The target is a bacterial protein containing a NusG-like N-terminal domain. The site lies toward its C-terminal end, where several β-strands and their neighboring loops present a mixture of hydrophobic and charged side chains. The starting binder is an 84-residue minibinder that meets this surface with two strands and its second helix. All the structures and binding outcomes here are computed predictions, not experimental measurements.

Target sequence: MRPSDTHEAARWYVVYTKPAQEDIVEKHLHTANIEVLNPAVRKKRFYKGRLRMIVEKLFPCYVFARFDPERDYRLIKYTRGVRYVIGSRSGTPYTVDESIIESILSRMKDGFIDLSAKELKPGDRLVITDGPMSGFEGVFLCERPKDRVLILLREISCRLEIEKQAVSLTSR

Starting binder sequence: MTEEERKEKNKERLKKVLKEVEKMKIKSGMLRIKFYDEKGNMMAFLMAPIKSTEKAKEILNYFIEKVEKGEIKNLKVRGEFEEK

The two are predicted to dock like this:
Amino acid sequence: MRPSDTHEAARWYVVYTKPAQEDIVEKHLHTANIEVLNPAVRKKRFYKGRLRMIVEKLFPCYVFARFDPERDYRLIKYTRGVRYVIGSRSGTPYTVDESIIESILSRMKDGFIDLSAKELKPGDRLVITDGPMSGFEGVFLCERPKDRVLILLREISCRLEIEKQAVSLTSR
Amino acid sequence: MTEEERKEKNKERLKKVLKEVEKMKIKSGMLRIKFYDEKGNMMAFLMAPIKSTEKAKEILNYFIEKVEKGEIKNLKVRGEFEEK
């Protein structure tokens, strides 16, 4: 018979926090030796004619915490800034798949998740994935203010300005 | 407003500008098209310099076809043209 895994009872869970209290909850839980994942995104935003670097939470009002519910559930639940642990109506917390946590961690660089891992280059082939022109194809020309891009539409050779998040690189 | 009614209004807007263009020998101009989602947010903006009547017609007919196929939910179009 193989020995039991010493981590068998500790799993990842989702902790729902009060607005803007994610960092405070993370600090309190770390003090109690609870492992926490509180991912943030760093991005540029154009505001009143200036390009500014902003930091946003990837999951506002949520942090991930690794703990044993039988030992630490009440500690977590009554931590200042915590609303509740996501779970069933009976109060049994739902686990988070380890592969999801690993995916988040693998995308973190210098403490932040990089949603655009590569800079777009003029000539990159794009497809529109969201909004009224979904499925239209084009090539990247340049970035525009307010997180927009200028693209040249393939079929009609017209310039279109659209939100950067509405386009994706063509896999080929 | 029904999806079919919206489609017809979008086509009518484009066709109105197309009819104006068809009457002209365009020297220069600008064609502007704004694309909106169902909530009224502007999602995309096309601005096309126009150097000929043929180019203006090409762009307008292209978007009329896309509206007919239901690929565009809502738009506004404006053309400003100088004749020869």

Each trial changes one residue of the binder and is compared with the running best, which at first is the starting design.

The first trial, Glu71Asp, is disfavored by the calculation. Glu71 sits in a binder loop and only grazes the target's Pro132, Met133 and Phe136. Aspartate keeps the charge but is one methylene shorter, so it may lose that reach while drawing the carboxylate closer to the backbone. The variant has no reliable pose, and such light contacts explain the loss only in part.

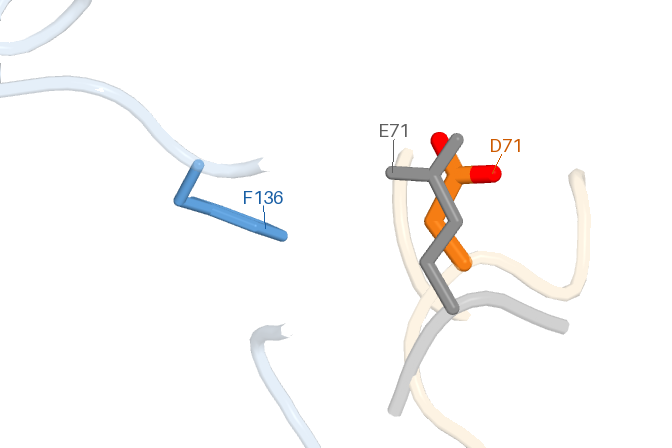
Glu71Asp overlaid on the earlier pose near target Phe136, with the old side chain in gray, the new one in orange and target residues in blue. In every panel, a dashed line is a polar contact in that particular model; the text follows the consensus of the predictions, so the two can differ.

Lys66Arg ranks far lower. From the binder's second helix, Lys66 lies against target Phe136 and forms a salt bridge with target Glu155. Arginine is also positive, yet the variant cannot be placed with confidence. I infer that shape matters as well as charge: a slender lysine can pack on the ring and reach the carboxylate in a way that the broader guanidinium group may not.

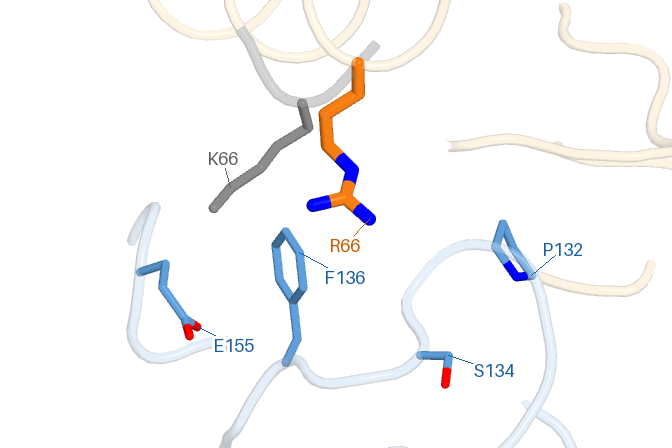
Lys66Arg with target Pro132, Ser134, Phe136 and Glu155.

Phe35Val is predicted to destabilize the complex severely. Phe35 projects from the binder's first strand onto the target's Met133 and Leu160. Valine is hydrophobic and well suited to a strand, but it is probably too short to fill the space the ring occupies, and no dependable binding mode emerges.

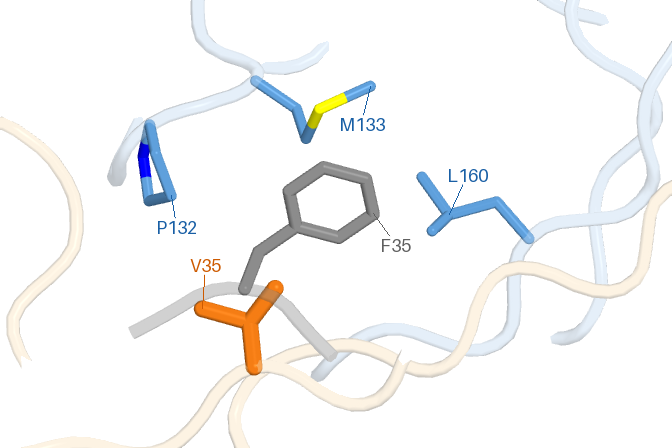
Phe35Val with target Pro132, Met133 and Leu160.

The calculation strongly disfavors Tyr62Glu. This tyrosine, on the binder's second helix, packs against target Phe136, Glu155 and Ile156 and also hydrogen-bonds to Glu155. Glutamate removes the aromatic surface and would put a negative charge beside the target's own carboxylate. Either could account for the variant's lack of a well-defined pose.

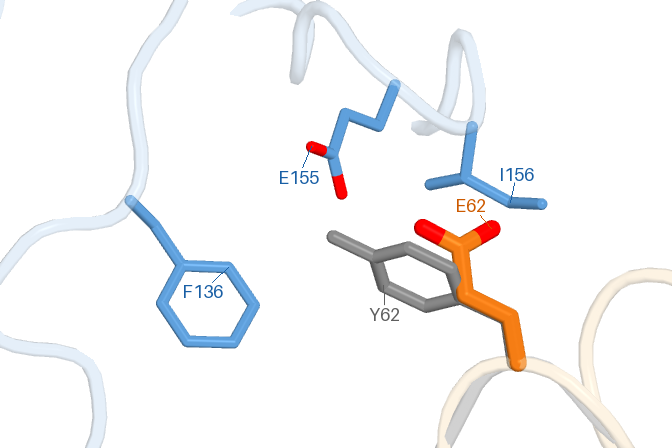
Tyr62Glu superposed on the earlier pose, beside target Phe136, Glu155 and Ile156.

With Phe35Lys, the design ranks much lower. Lysine has more reach than valine, but it would bring a charged amine to the nonpolar surface of target Met133 and Leu160, where the phenyl ring had rested. Its placement is again uncertain. Together, the two substitutions suggest that this position needs both bulk and hydrophobicity.

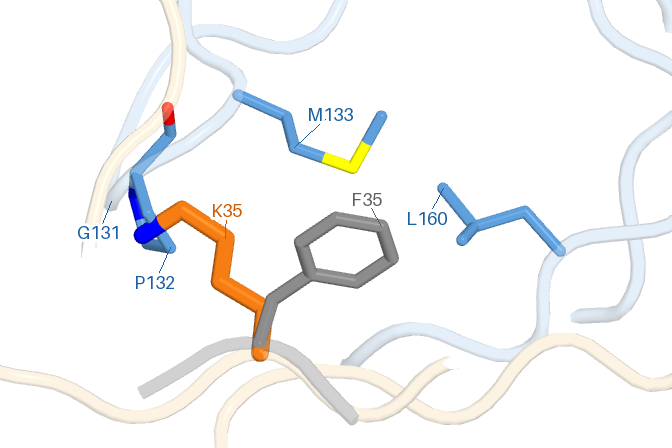
Lys in place of Phe35, overlaid on the earlier pose with target Gly131, Pro132, Met133 and Leu160.

Tyr62Ile ranks lower, though the drop is smaller than with glutamate. Isoleucine could retain some nonpolar contact with target Phe136 and Ile156, which may soften the loss. It has neither the flat ring nor the hydroxyl that bonds to target Glu155, however, and the calculation does not settle on a pose.

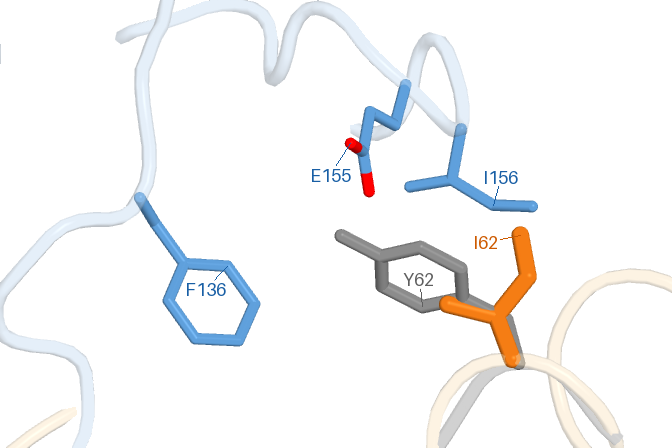
Tyr62Ile laid onto the earlier pose, with target Phe136, Glu155 and Ile156.

Leu46His is heavily disfavored. Leu46 belongs to the binder's second strand and rests on target Cys158, right next to the backbone hydrogen bond between binder Phe45 and target Glu161. A rigid, polar imidazole is probably a poor substitute for aliphatic packing beside this strand pairing, although the modelled complex is too uncertain to show its contacts.

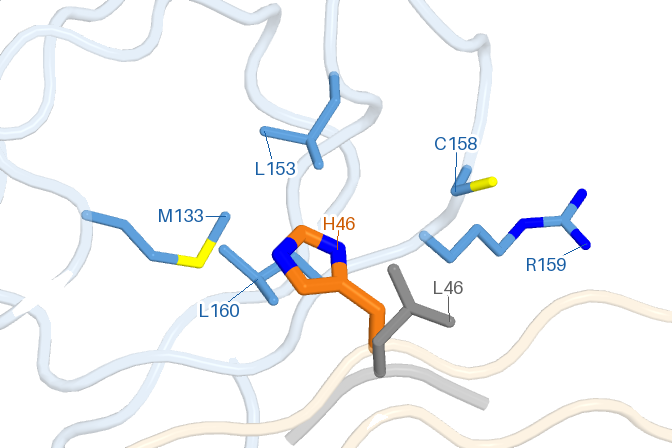
Leu46His on the earlier pose, among target Met133, Leu153, Cys158, Arg159 and Leu160.

For Ala44Tyr, the prediction is a less stable complex. The methyl group of Ala44, also on the binder's second strand, nestles against target Leu160 and Ile162. With the two backbones so close, a tyrosine ring probably has too little room and may push the strands apart. No trustworthy arrangement is found for it.

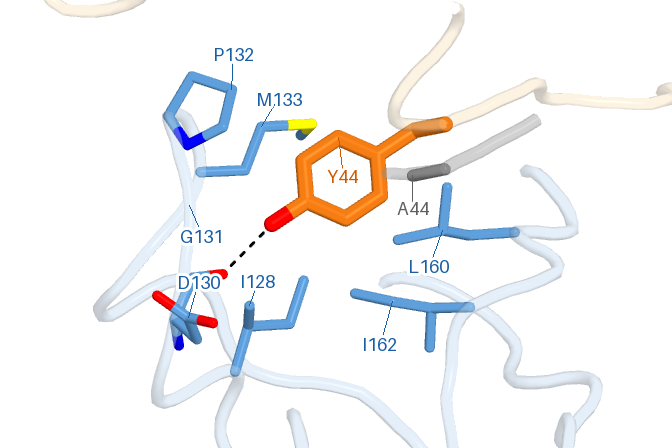
Ala44Tyr with target Ile128, Asp130, Pro132, Met133, Leu160 and Ile162.

Ile59Pro falls far down the ranking. Ile59 reaches from the binder's second helix to target Cys158, and with proline the docking becomes unreliable. Besides offering less side chain to pack, proline lacks the amide hydrogen that a helix needs. It may therefore distort the segment that also carries binder Tyr62 and Lys66.

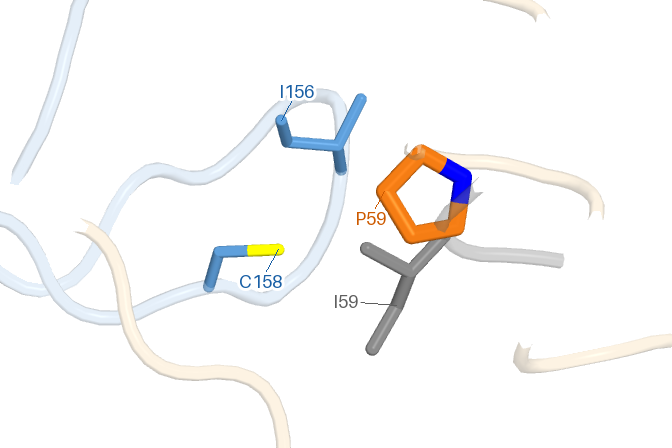
Ile59Pro near target Ile156 and Cys158.

A large destabilization is predicted for Leu46Lys. The leucine's contact with target Cys158 is nonpolar, and lysine would have to bury its charge there or swing away and leave a gap. There is no credible pose to tell these possibilities apart, but the result agrees with histidine in suggesting that polar groups fit badly here.

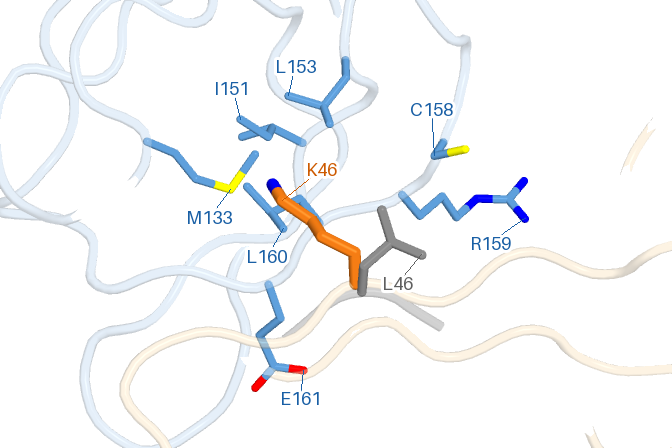
Leu46Lys superposed on the earlier pose, with target Met133, Ile151, Leu153 and Cys158 through Glu161.

Ile59Met is disfavored, less severely than proline. Methionine is hydrophobic and comfortable in a helix, yet the variant's position on the target is poorly determined. The packing against target Cys158 may depend on isoleucine's compact, branched shape, which a longer and more flexible chain does not reproduce.

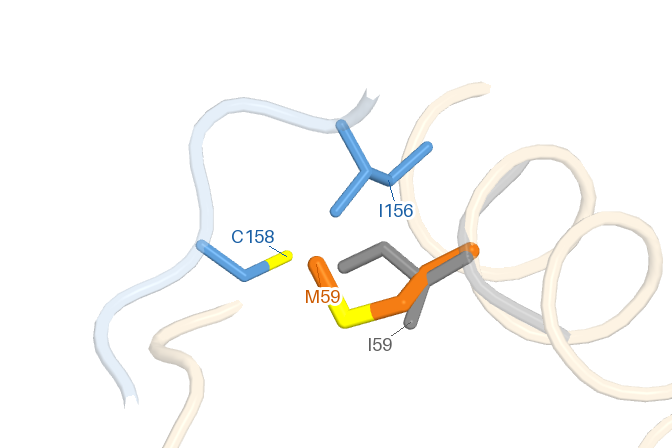
Ile59Met overlaid on the earlier pose beside target Ile156 and Cys158.

Leu46Ile leaves the ranking essentially unchanged. Isoleucine keeps the contact with target Cys158 and adds one with target Leu160, while binder Phe35 and Ala44 both lose theirs with Leu160. Elsewhere, binder Met43 and Phe45 gain packing on target Phe46 and Glu161, respectively, and binder Lys73 gains a backbone hydrogen bond to target Pro132. The gains and losses appear to cancel, so the position seems to accept either branched aliphatic residue. The starting design remains the running best.

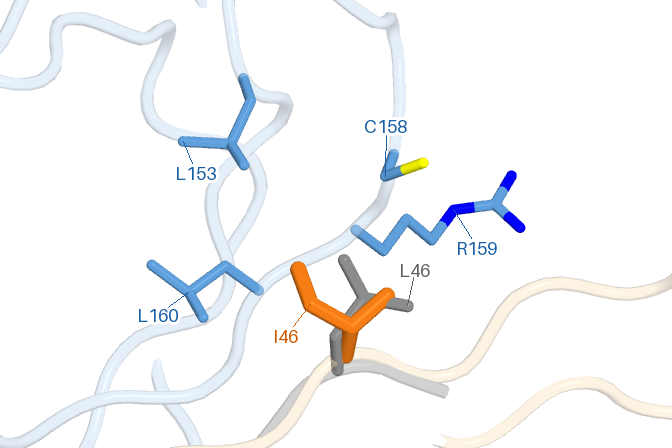
Leu46Ile with target Leu153, Cys158, Arg159 and Leu160.

Ile72Phe ranks below the running best. Ile72 lies in a binder loop and makes only glancing contact with target Pro132. A larger ring might have extended that contact, but the variant has no secure pose. It may crowd the loop, though the original contact is too slight to establish a cause.

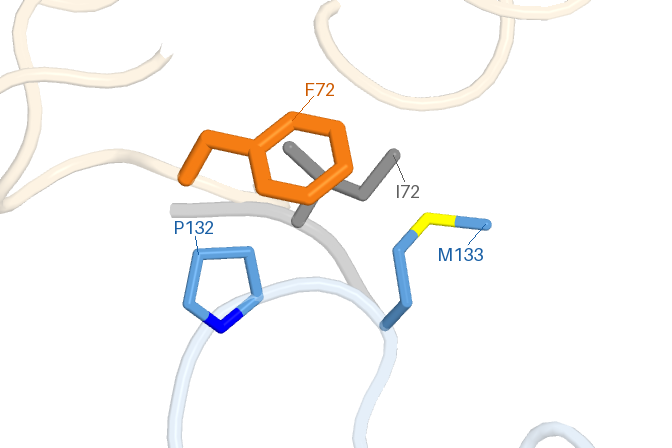
Ile72Phe near target Pro132 and Met133.

Ala44Ser is predicted to be strongly destabilizing. Serine adds only a hydroxyl, but that group would face the hydrocarbon side chains of target Leu160 and Ile162, which cannot hydrogen-bond to it. The binding mode becomes uncertain. Since serine fares even worse than tyrosine, smallness alone seems insufficient, and the position appears to need a side chain that is both small and nonpolar.

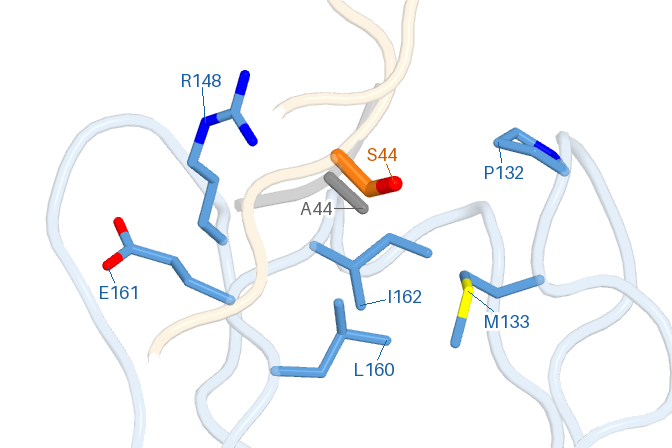
Ala44Ser with target Pro132, Met133, Arg148, Leu160, Glu161 and Ile162.

Met43Asp is favored by the calculation. On the binder's second strand, the aspartate packs against target Pro132 just as methionine did, and binder Ile72 picks up a contact with target Met133. Neighboring side chains on a strand point in opposite directions, so this position may be more exposed than Ala44 and better able to carry a charge. The contacts alone do not fully explain the gain. Asp43 is carried into the running best.

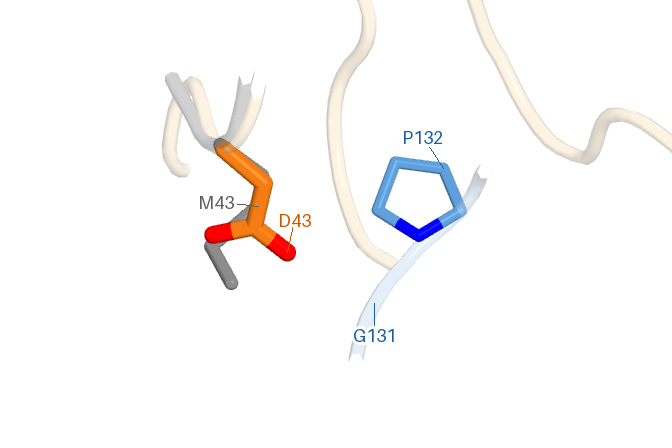
Met43Asp beside target Gly131 and Pro132.

On that background, Glu58Lys is predicted to stabilize the complex. Both side chains pack from the binder's second helix onto target Ile156. In the binder's loop, Lys73 gains a backbone hydrogen bond to target Pro132 and Asn74 packs against the same proline, while Ile72 loses its contact with target Met133. A positive charge may be more welcome than a negative one near target Glu155, although Lys58 forms no salt bridge to it. The running best now includes both Asp43 and Lys58.

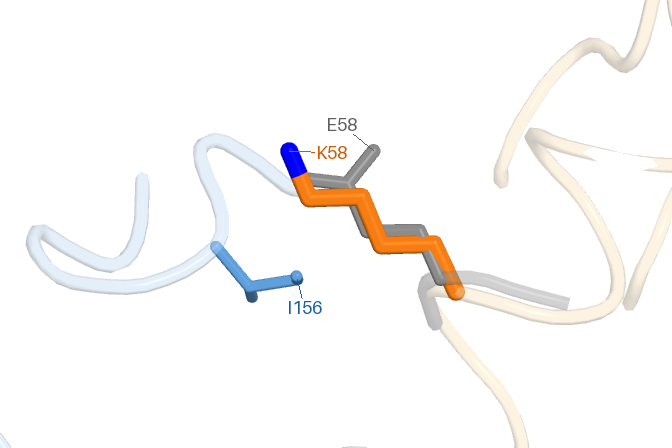
Glu58Lys next to target Ile156.

Glu71Gln ranks higher than that double variant. By now binder Glu71 packs on target Phe136, and glutamine preserves the contact. It keeps the length that aspartate gave up and drops the charge, which plausibly suits a place against an aromatic ring.

The surrounding contacts shift too. Binder Phe35 gains target Pro132, and binder Met42 gains target Asp130 and Gln165. Binder Asp43 leaves target Pro132, and two backbone hydrogen bonds disappear, from binder Met47 to target Arg159 and from binder Lys73 to target Pro132. Some of the benefit may thus come from repacking, and Gln71 joins the running best.

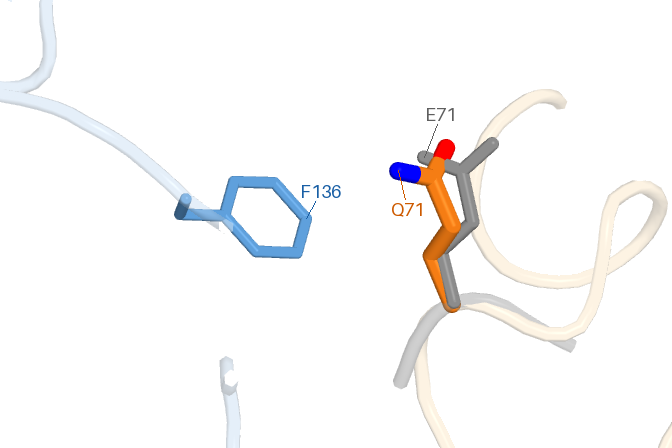
Glu71Gln alongside target Phe136.

Tyr62Gln, made with those three changes in place, is strongly disfavored. The tyrosine still packs on target Phe136, Glu155 and Ile156 and hydrogen-bonds to Glu155, whereas the glutamine variant cannot be reliably docked. Glutamine is neutral and can donate a hydrogen bond, so charge repulsion is unlikely to be the whole explanation for the earlier glutamate result. All three replacements lack the ring, and the hydrophobic one suffers least, which points to packing as a major part of the tyrosine's role.

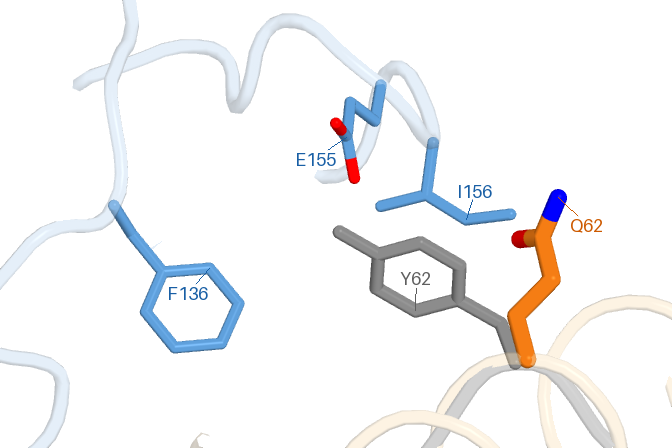
Tyr62Gln laid onto the earlier pose, with target Phe136, Glu155 and Ile156.

The best design overall carries Met43Asp, Glu58Lys and Glu71Gln. It ranks far above the starting design, and its interface is predicted with confidence.

Final binder sequence: MTEEERKEKNKERLKKVLKEVEKMKIKSGMLRIKFYDEKGNMDAFLMAPIKSTEKAKKILNYFIEKVEKGQIKNLKVRGEFEEK

In this model, binder Asp43 forms a salt bridge with target Arg148, a contact that was not evident when the aspartate was introduced. Binder Met42 spreads over target Asp130, Gly131, Pro132, Glu163, Gln165 and Ala166, while binder Asp37 touches Gly131 and binder Ile72 rests on Met133 and Phe136.

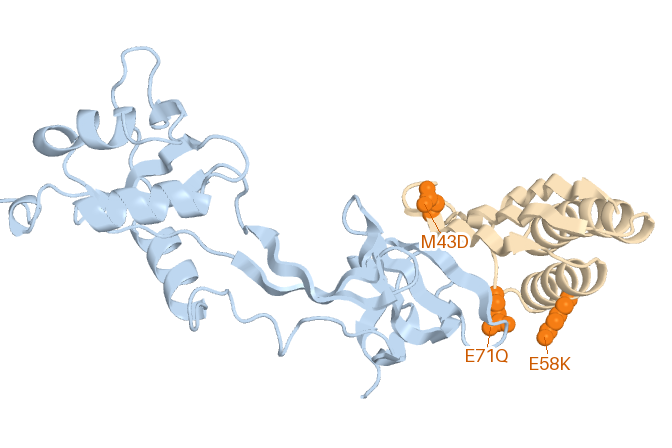
The whole final complex, with the target in pale blue, the binder in pale orange and the side chains that differ from the start as orange spheres.

For this target, the predictions favor a binder that pairs a strand with the backbone at target Glu161 and covers the adjacent hydrophobic surface with closely fitted side chains. That means a large nonpolar ring at binder position 35 over target Met133 and Leu160, and an alanine at 44 against target Leu160 and Ile162. Around target Cys158, it means leucine or isoleucine at binder position 46 and isoleucine at 59. The helix does best with Tyr62 and Lys66, each of which both packs on target Phe136 and makes a polar contact with target Glu155.

The predicted gains come from adjusting charge around this core, with aspartate at binder position 43, lysine at 58 and a neutral glutamine at 71. The calculations argue against polar or charged groups at 35, 44 and 46, extra bulk at 44 or 72, proline in the binding helix, and losing the ring at 35 or 62. Even conservative swaps such as Lys66Arg, Ile59Met and Glu71Asp are disfavored, so side-chain shape deserves as much attention here as chemical class.